Client: The target is the Death on curing protein from Rhizobiaceae: MPAEAIIKFNRQQVALTEENYALLFPEKLDGAIMRPQNSFYYDGNSDVVSLSVNLMLSVASAHAFEQGNKRTGFVSGYAFLLSNGYDIRADLLDSAYLGQAFTDLIKRVRTASEFEAILKANVFAV

My starting binder is this nanobody: QVQLVESGGGVVQPGRSLRLSCAASGFTGDFLGAGWYRQAPGKQRELVASINWYGSIINYADSVKGRFTISRDNSKNTMYLQMNSLKPEDTAVYYCARRDFSPGSGFSVSAYWGQGTQVTVSS

Here is the predicted structure of the unmutated complex.
């Protein structure tokens, strides 16, 4: 996932909510992008859903942007799924349940494995 | 208000062509993903063709490969499905769908659907 794409996602999301755009810590964004790449190359993780969740968490938790870090994290992982030939069922994507589940993941109330299970039950190959 | 409007459906004989259009209005920025789905009577809705946010990844259902082509016109914010060599099994309601940023949804992505357009292929 290129850094330029994640930056574009943040700009678009904060513009929609009239929040300020700033990339405060570019090095933290670079680090967040590397985590799923390292999982793929060094841990042998080829599970696209697992890699997507890794990217979501890494970007959301890195706090590289002034605003919209959680939203940018989710969208970046979703865009990664789409780029790898998977999509999420519309029922789940539009639901408050998915939003709450991702919030719980960020707050460490829900494990990454639990969140991955939700996604795996609701993704389909395109 | 955001809106997707399908057009171009109809009744045609086998072997003929149709071109479906999906006009988008009210959206800001580019889509994350877009595509065409269809639902035949008594069946589940299935993916027909999709395009991602780079425009470099296009996927087709096996049953339509080589016959259908998805495309977009950036200047008109319109997505197309060119359907050639139509068969009776292509009879369905065709829906366009879009995955896009949404400031009103919790985590900023929503699925948007058109109302559907009927395609009937019969001799």
């Amino acid at each position: 996932m290129p850094a330029e794409a994640i930056i574009k996602f943040n700009r678009q999301q904060v513009a929609l909510t009239e929040e300020n755009y700033a990339l405060l810590f570019p090095e933290k964004l670079d680090g967040a992008i590397m985590r799923p790449q390292n999982s793929f190359y060094y841990d042998g993780n080829s599970d696209v859903v697992s890699l997507s969740v890794n990217l979501m968490l890494s970007v959301a938790s890195a706090h590289a942007f002034e605003q919209g870090n959680k939203r940018t994290g989710f969208v970046s992982g979703y865009a990664f799924l789409l780029s790898n030939g998977y999509d999420i069922r519309a029922d789940l994507l539009d639901s408050a349940y998915l939003g709450q589940a991702f919030t719980d993941l960020i707050k460490r109330v829900r494990t990454a494995s639990e969140f991955e299970a939700i996604l795996k039950a609701n993704v389909f190959a395109v | 208000q955001v809106q997707l409007v399908e057009s171009g459906g109809g009744v045609v004989q086998p072997g003929r062509s149709l071109r479906l259009s999906c006009a988008a209005s009210g959206f800001t920025g580019d889509f994350l993903g877009a595509g065409w789905y269809r639902q035949a009577p008594g069946k589940q809705r299935e993916l027909v063709a999709s395009i991602n946010w780079y425009g470099s990844i296009i996927n087709y259902a096996d049953s339509v490969k080589g016959r259908f082509t998805i495309s977009r016109d950036n200047s008109k914010n319109t997505m197309y499905l060119q359907m050639n060599s139509l068969k009776p099994e292509d009879t369905a309601v065709y829906y366009c769908a879009r995955r896009d940023f949404s400031p009103g949804s919790g985590f900023s992505v929503s699925a948007y659907w058109g109302q559907g357009t009927q395609v009937t292929v019969s001799s």

What is the site like?

Consultant: It is mostly helical. The target offers hydrophobic side chains, including Phe9, Phe74, Val75, Tyr78, Leu82 and Leu98, alongside polar Gln13 and acidic Asp87. The structures and binding effects I describe all come from computation, and none is an experimental measurement. Numbering runs sequentially along each chain, without an antibody scheme.

Client: Take the starting binder as the reference. Which binds more strongly, that or a design with p.Phe107Tyr?

Consultant: Neither; their predicted binding is about equal. The replacement adds a hydroxyl to an aromatic ring in the binder's CDR3. Neither design can be placed reliably on the target, so contacts offer no explanation.

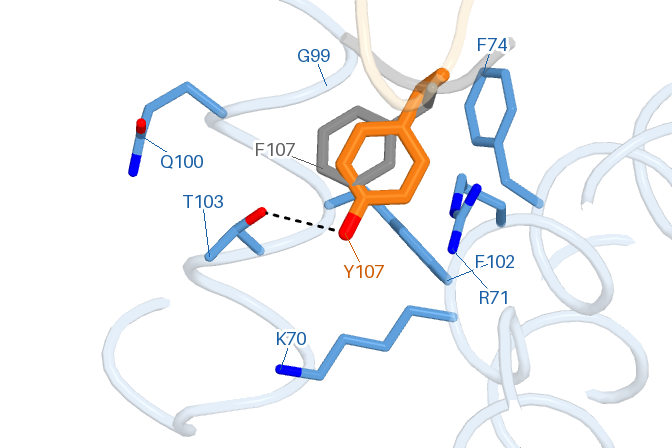
Close-up of p.Phe107Tyr, with the old side chain gray, the new one orange, and target residues including Lys70, Phe74 and Phe102 blue. In every panel, a dashed line is a polar contact in that particular model; the description keeps to bonds found in a majority of the models.

Client: Does the nanobody bind better with p.Ala111Leu?

Consultant: No, it is predicted to bind about the same. This CDR3 side chain becomes larger and more hydrophobic, but how the binder sits remains uncertain. The reference keeps alanine.

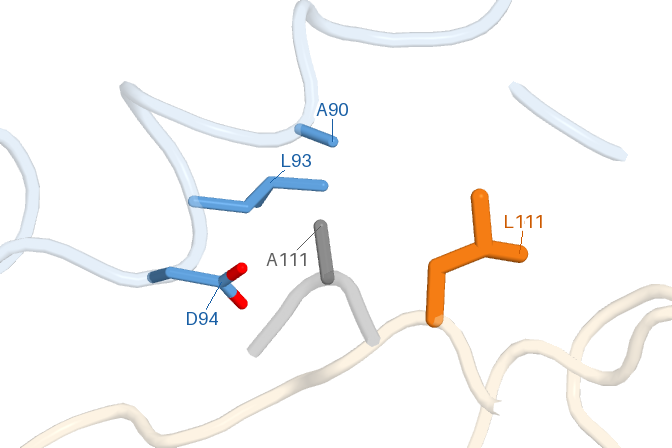
Close-up of p.Ala111Leu with target Ala90, Leu93 and Asp94.

Client: Is p.Phe107Trp a gain-of-affinity replacement?

Consultant: No, computed affinity is essentially unchanged. Tryptophan brings a broader ring system to CDR3, yet, as with tyrosine, no dependable binding arrangement emerges. The reference stands.

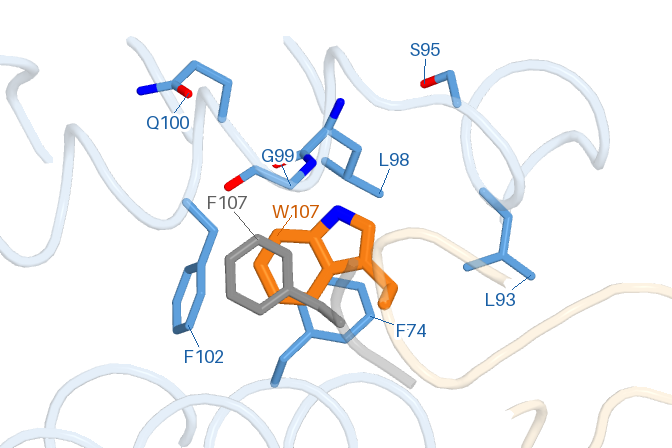
Close-up of p.Phe107Trp with target residues including Phe74, Leu98 and Phe102.

Client: Does p.Phe101Leu make the binder stick better?

Consultant: No, it makes predicted binding worse and is dropped. Leucine keeps this CDR3 position hydrophobic but gives up the aromatic ring. The ring may matter, though without a trustworthy pose I cannot name a lost contact.

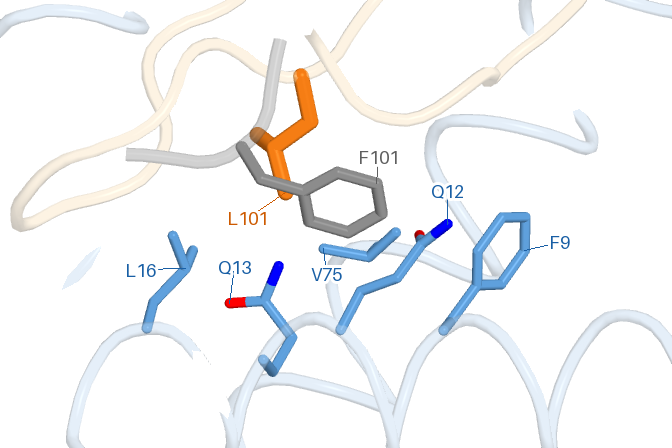
Close-up of p.Phe101Leu with target residues including Phe9, Gln13 and Val75.

Client: How does p.Val109Tyr rank against the reference?

Consultant: The reference is expected to bind more strongly. A compact CDR3 side chain becomes a large ring with a polar tip. It may be harder to accommodate, but the placement of both designs is too uncertain to show that.

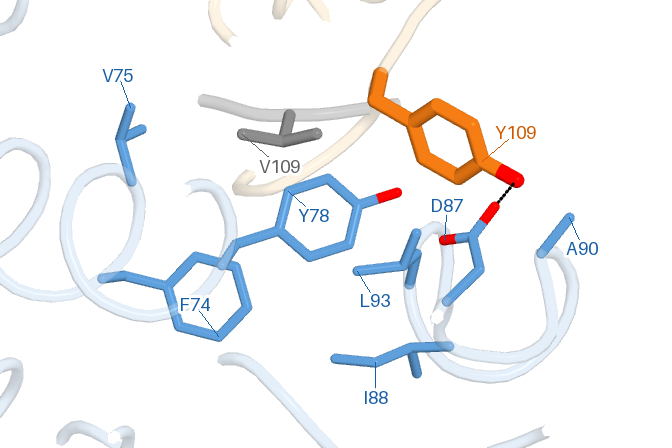
Close-up of p.Val109Tyr with target residues including Phe74, Tyr78 and Leu93.

Client: Is binding better with p.Ser50Phe?

Consultant: Yes, far better in the predictions, and this design becomes the reference. The serine version has no settled pose, whereas this one does, with Phe50 of the binder's CDR2 resting against target Leu82 and Val126. The ring probably covers a hydrophobic patch that small, polar serine cannot, helping to anchor the binder.

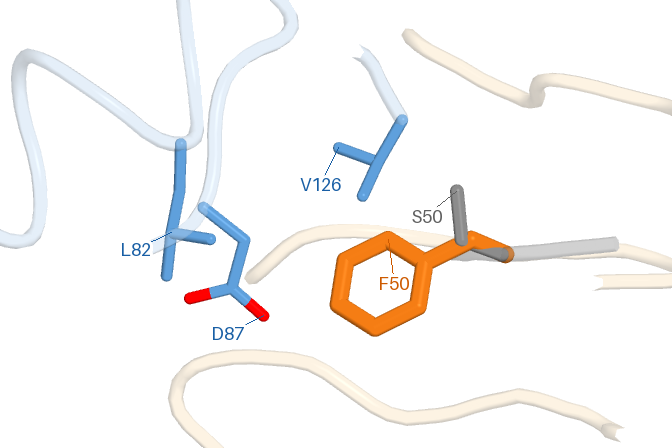
Close-up of p.Ser50Phe with target Leu82, Asp87 and Val126.

Client: Does p.Ser108Gly bring a gain in affinity?

Consultant: Yes, predicted affinity improves, and the reference now carries Gly108 with Phe50. Both serine and glycine at this CDR3 position only graze target Gln13 and Arg71, so the differences lie elsewhere. Binder Phe107 leaves target Lys70 and Arg71 and meets target Leu98, while binder Asp30 stops packing against target Lys8. Glycine's backbone freedom may let the loop seat its neighboring ring in more hydrophobic surroundings.

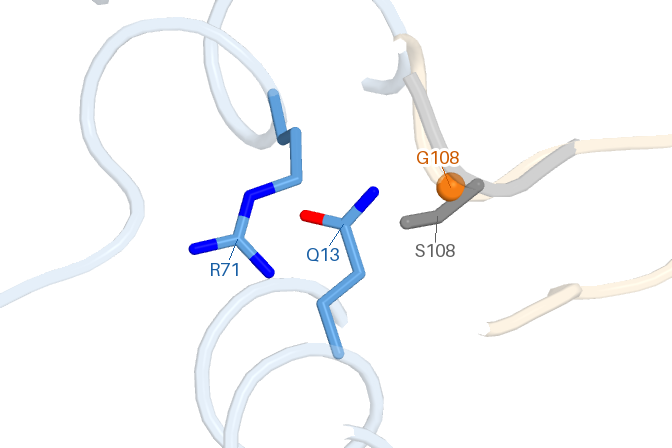
Close-up of p.Ser108Gly with target Gln13 and Arg71.

Client: Does the binder hold on more tightly with p.Phe107Leu?

Consultant: Yes, modelled binding improves, and the replacement joins the reference. Leucine packs against the same target residues as phenylalanine: Phe74, Leu98, Gly99 and Phe102. The backbone hydrogen bond to target Gln13 passes from binder position 107 to Gly108, and binder Val109 gains contact with target Phe74. I infer that a smaller hydrophobic side chain fills this patch while letting the adjacent loop settle more closely.

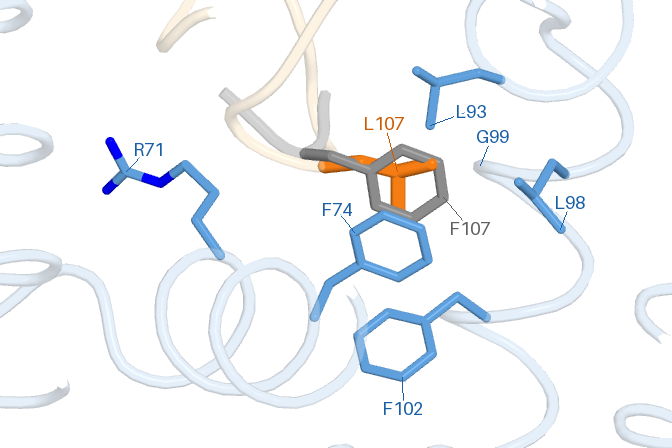
Close-up of p.Phe107Leu with target residues including Phe74, Leu98, Gly99 and Phe102.

Client: Which is stronger, the reference or a design with p.Phe50Lys?

Consultant: The reference has the stronger predicted binding. Lysine still touches target Val126 and forms a salt bridge with target Asp87, but it gives up target Leu82, and binder Trp53 loses target Ser83. The charge pair apparently does not repay the lost hydrophobic packing.

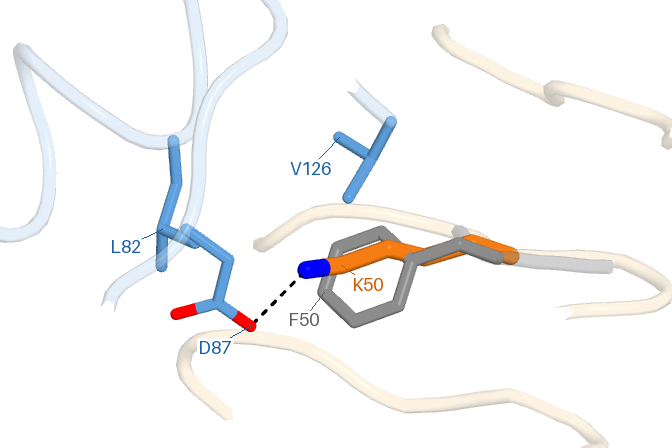
Close-up of p.Phe50Lys with target Leu82, Asp87 and Val126.

Client: Does the design with p.Asn52Asp bind better?

Consultant: No, computed binding is about the same, so asparagine stays. In CDR2, binder Asn52 hydrogen-bonds to the backbone of target Leu82. Aspartate, which lacks the amide donor, instead lies against target Leu82 and Ser83. Binder Ile57 and Arg99 gain packing against target Gly85 and Asp87 respectively, which may offset the missing bond.

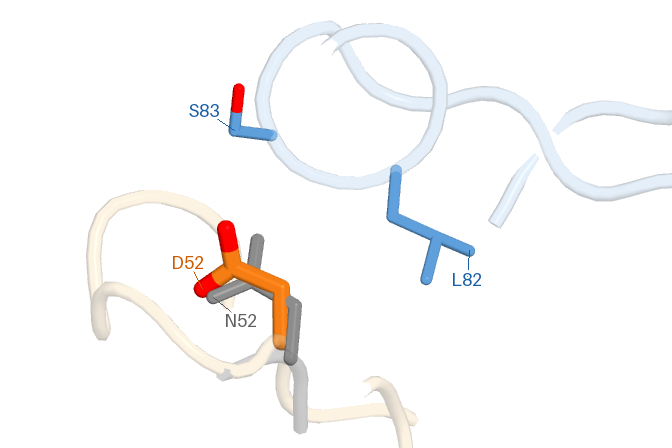
Close-up of p.Asn52Asp with target Leu82 and Ser83.

Client: Does p.Phe50Ser raise affinity?

Consultant: No, it reduces predicted affinity, and Phe50 is kept. Where the ring covers target Leu82 and Val126, serine scarcely reaches Val126. Binder Trp53 also loses target Ser83, although binder Arg99 gains packing against target Asp87. As with lysine, leaving Leu82 uncovered seems costly.

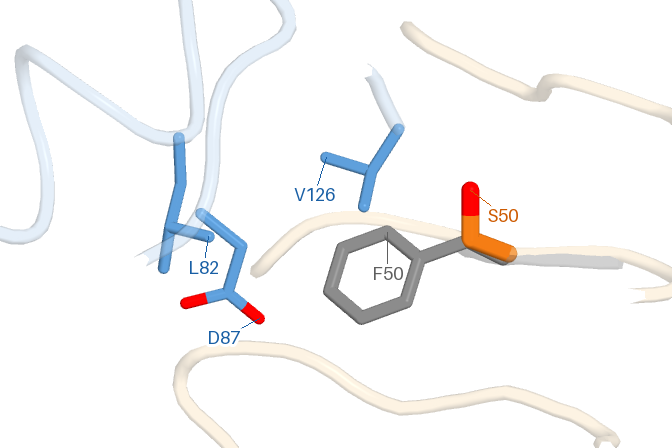
Close-up of p.Phe50Ser with target Leu82, Asp87 and Val126.

Client: Would p.Val109Met help the binder stick?

Consultant: No, expected binding stays roughly where it is, and the reference keeps valine. Both side chains contact target Phe74, Val75, Tyr78 and Leu93. Binder Asp30 adds a backbone hydrogen bond to target Gln12, and binder Arg99 reaches target Leu93, without evident benefit. The position seems to accept a flexible hydrophobic chain more readily than tyrosine's rigid ring, although that comparison involves a different reference.

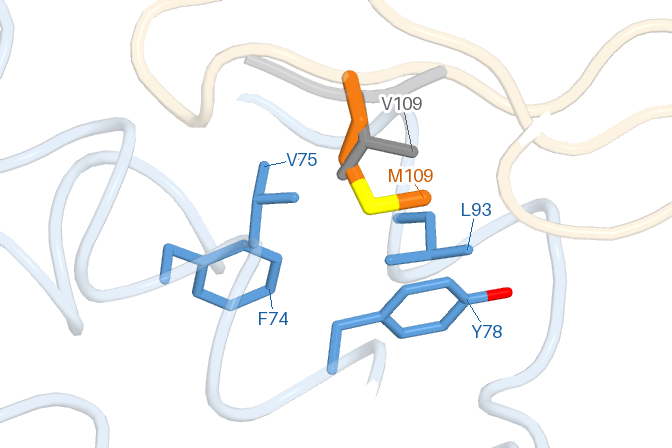
Close-up of p.Val109Met with target Phe74, Val75, Tyr78 and Leu93.

Client: Where does p.Phe101Thr rank against the reference?

Consultant: Below it, with weaker predicted binding. Binder Phe101 packs against target Phe9, Gln12, Gln13 and Val75. Threonine loses Phe9 and merely brushes the other three and target Leu16. Binder Trp53 and Trp113 also lose target Ser83 and Ala90 respectively, while binder Asp30 gains target Gln12. Since leucine falls short here too, the position probably needs the reach and flat face of a ring.

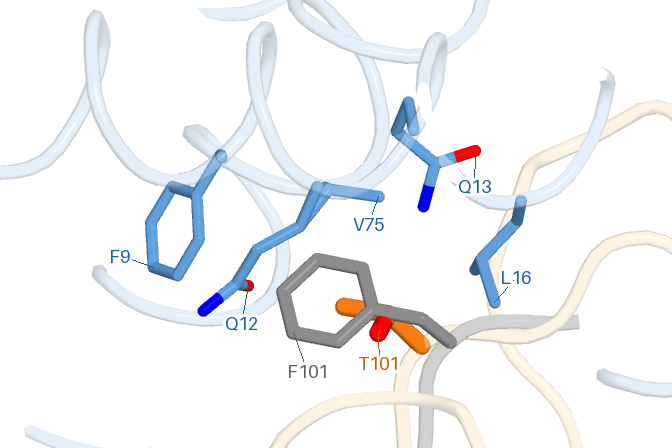
Close-up of p.Phe101Thr with target Phe9, Gln12, Gln13, Leu16 and Val75.

Client: Does the nanobody bind better with p.Arg99Trp?

Consultant: No, it is predicted to bind far worse, so arginine stays. In CDR3, binder Arg99 packs against and hydrogen-bonds to target Tyr78, and forms a salt bridge with target Asp87. Tryptophan packs against and hydrogen-bonds to both, but carries no charge. Elsewhere, binder Leu32, Trp53 and Ala111 lose packing against target Tyr78, Ser83 and Ala90 respectively. New hydrogen bonds, from binder Trp53 to target Ser83 and binder Ser110 to target Asp94, do not compensate. The likely costs are the lost charge pair and a bulky ring disturbing its neighbors.

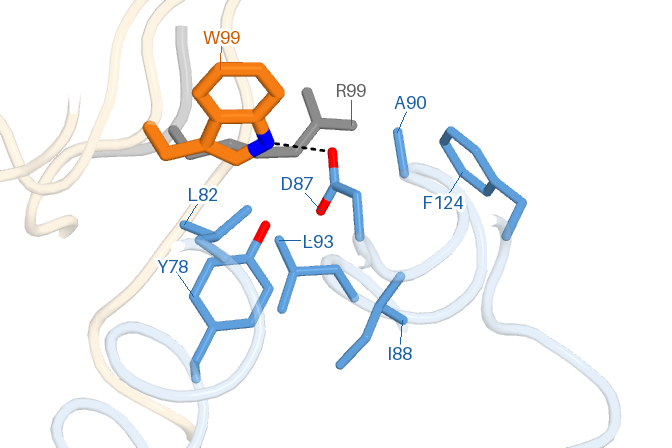
Close-up of p.Arg99Trp with target residues including Tyr78, Leu82 and Asp87.

Client: Is p.Leu32Gly a gain-of-affinity replacement?

Consultant: No, computed affinity falls sharply, and the reference is unchanged. Leu32, in the binder's CDR1, nestles against target Phe9, Val75 and Tyr78. Glycine makes only glancing contact with target Tyr78, Leu82 and Asp87, and binder Trp53 comes away from target Met1, Ala5 and Phe9. Binder Phe31 and Leu47 pick up target Tyr78 and Phe124 respectively. This suggests that removing the side chain shifts the binder, weakening packing well beyond one position.

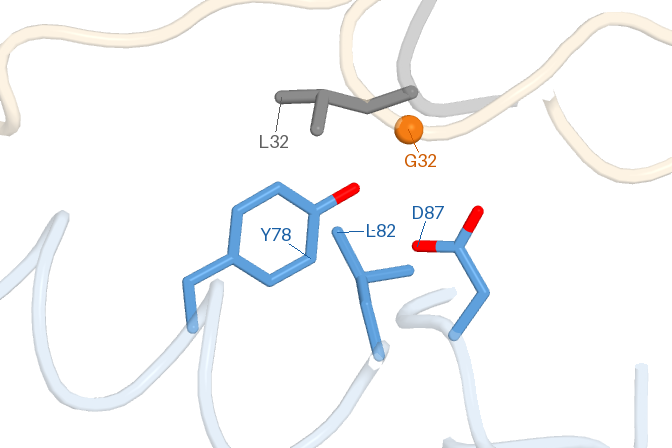
Close-up of p.Leu32Gly, with the old binder laid onto the new pose, showing target Tyr78, Leu82 and Asp87.

Client: Does p.Gly108Ser make the binder stick better?

Consultant: No, it worsens modelled binding, so glycine is retained. Serine lies against target Gln13 and Arg71, but glycine's backbone hydrogen bond to Gln13 disappears, as does the contact between binder Val109 and target Phe74. Glycine is thus favored beside either phenylalanine or leucine at binder position 107, plausibly because even a small side chain constrains the loop.

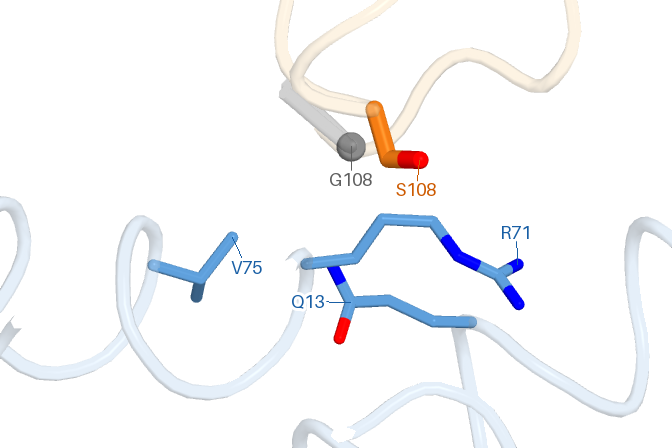
Close-up of p.Gly108Ser with target Gln13, Arg71 and Val75.

Client: Which design ranks best overall?

Consultant: The one combining p.Ser50Phe, p.Phe107Leu and p.Ser108Gly. It is predicted to bind far better than the starting binder, with a confidently modelled interface. Its sequence is: QVQLVESGGGVVQPGRSLRLSCAASGFTGDFLGAGWYRQAPGKQRELVAFINWYGSIINYADSVKGRFTISRDNSKNTMYLQMNSLKPEDTAVYYCARRDFSPGSGLGVSAYWGQGTQVTVSS

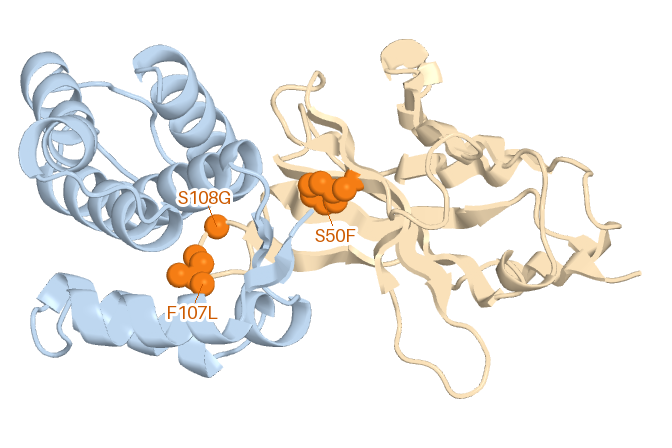
The whole final complex, with the target pale blue, the binder pale orange and the side chains that differ from the start as orange spheres.

Client: What does this target want from a binder?

Consultant: The predictions favor well-fitted hydrophobic contacts from all three CDRs. Binder Phe50 supplies a large nonpolar surface for target Leu82 and Val126. Binder Leu32 and aromatic Phe101 share target Phe9 and Val75. Binder Trp53 also spreads across target Met1, Ala5, Phe9, Ala79, Leu82 and Ser83, though no replacement tests it directly.

In the binder's CDR3, they favor leucine over phenylalanine at 107, glycine at 108, and valine or methionine at 109, so that the loop packs around target Phe74 while its backbone bonds to target Gln13. Binder position 99 does better with positively charged arginine, which engages both target Tyr78 and Asp87, whereas binder position 52 tolerates asparagine or aspartate.

They argue against serine or lysine at binder position 50, stripping the side chain from 32, shrinking the ring at 101, serine at 108, tyrosine at 109 and tryptophan at 99. In these designs, a new salt bridge or hydrogen bond is not expected to make up for disrupting the central contacts.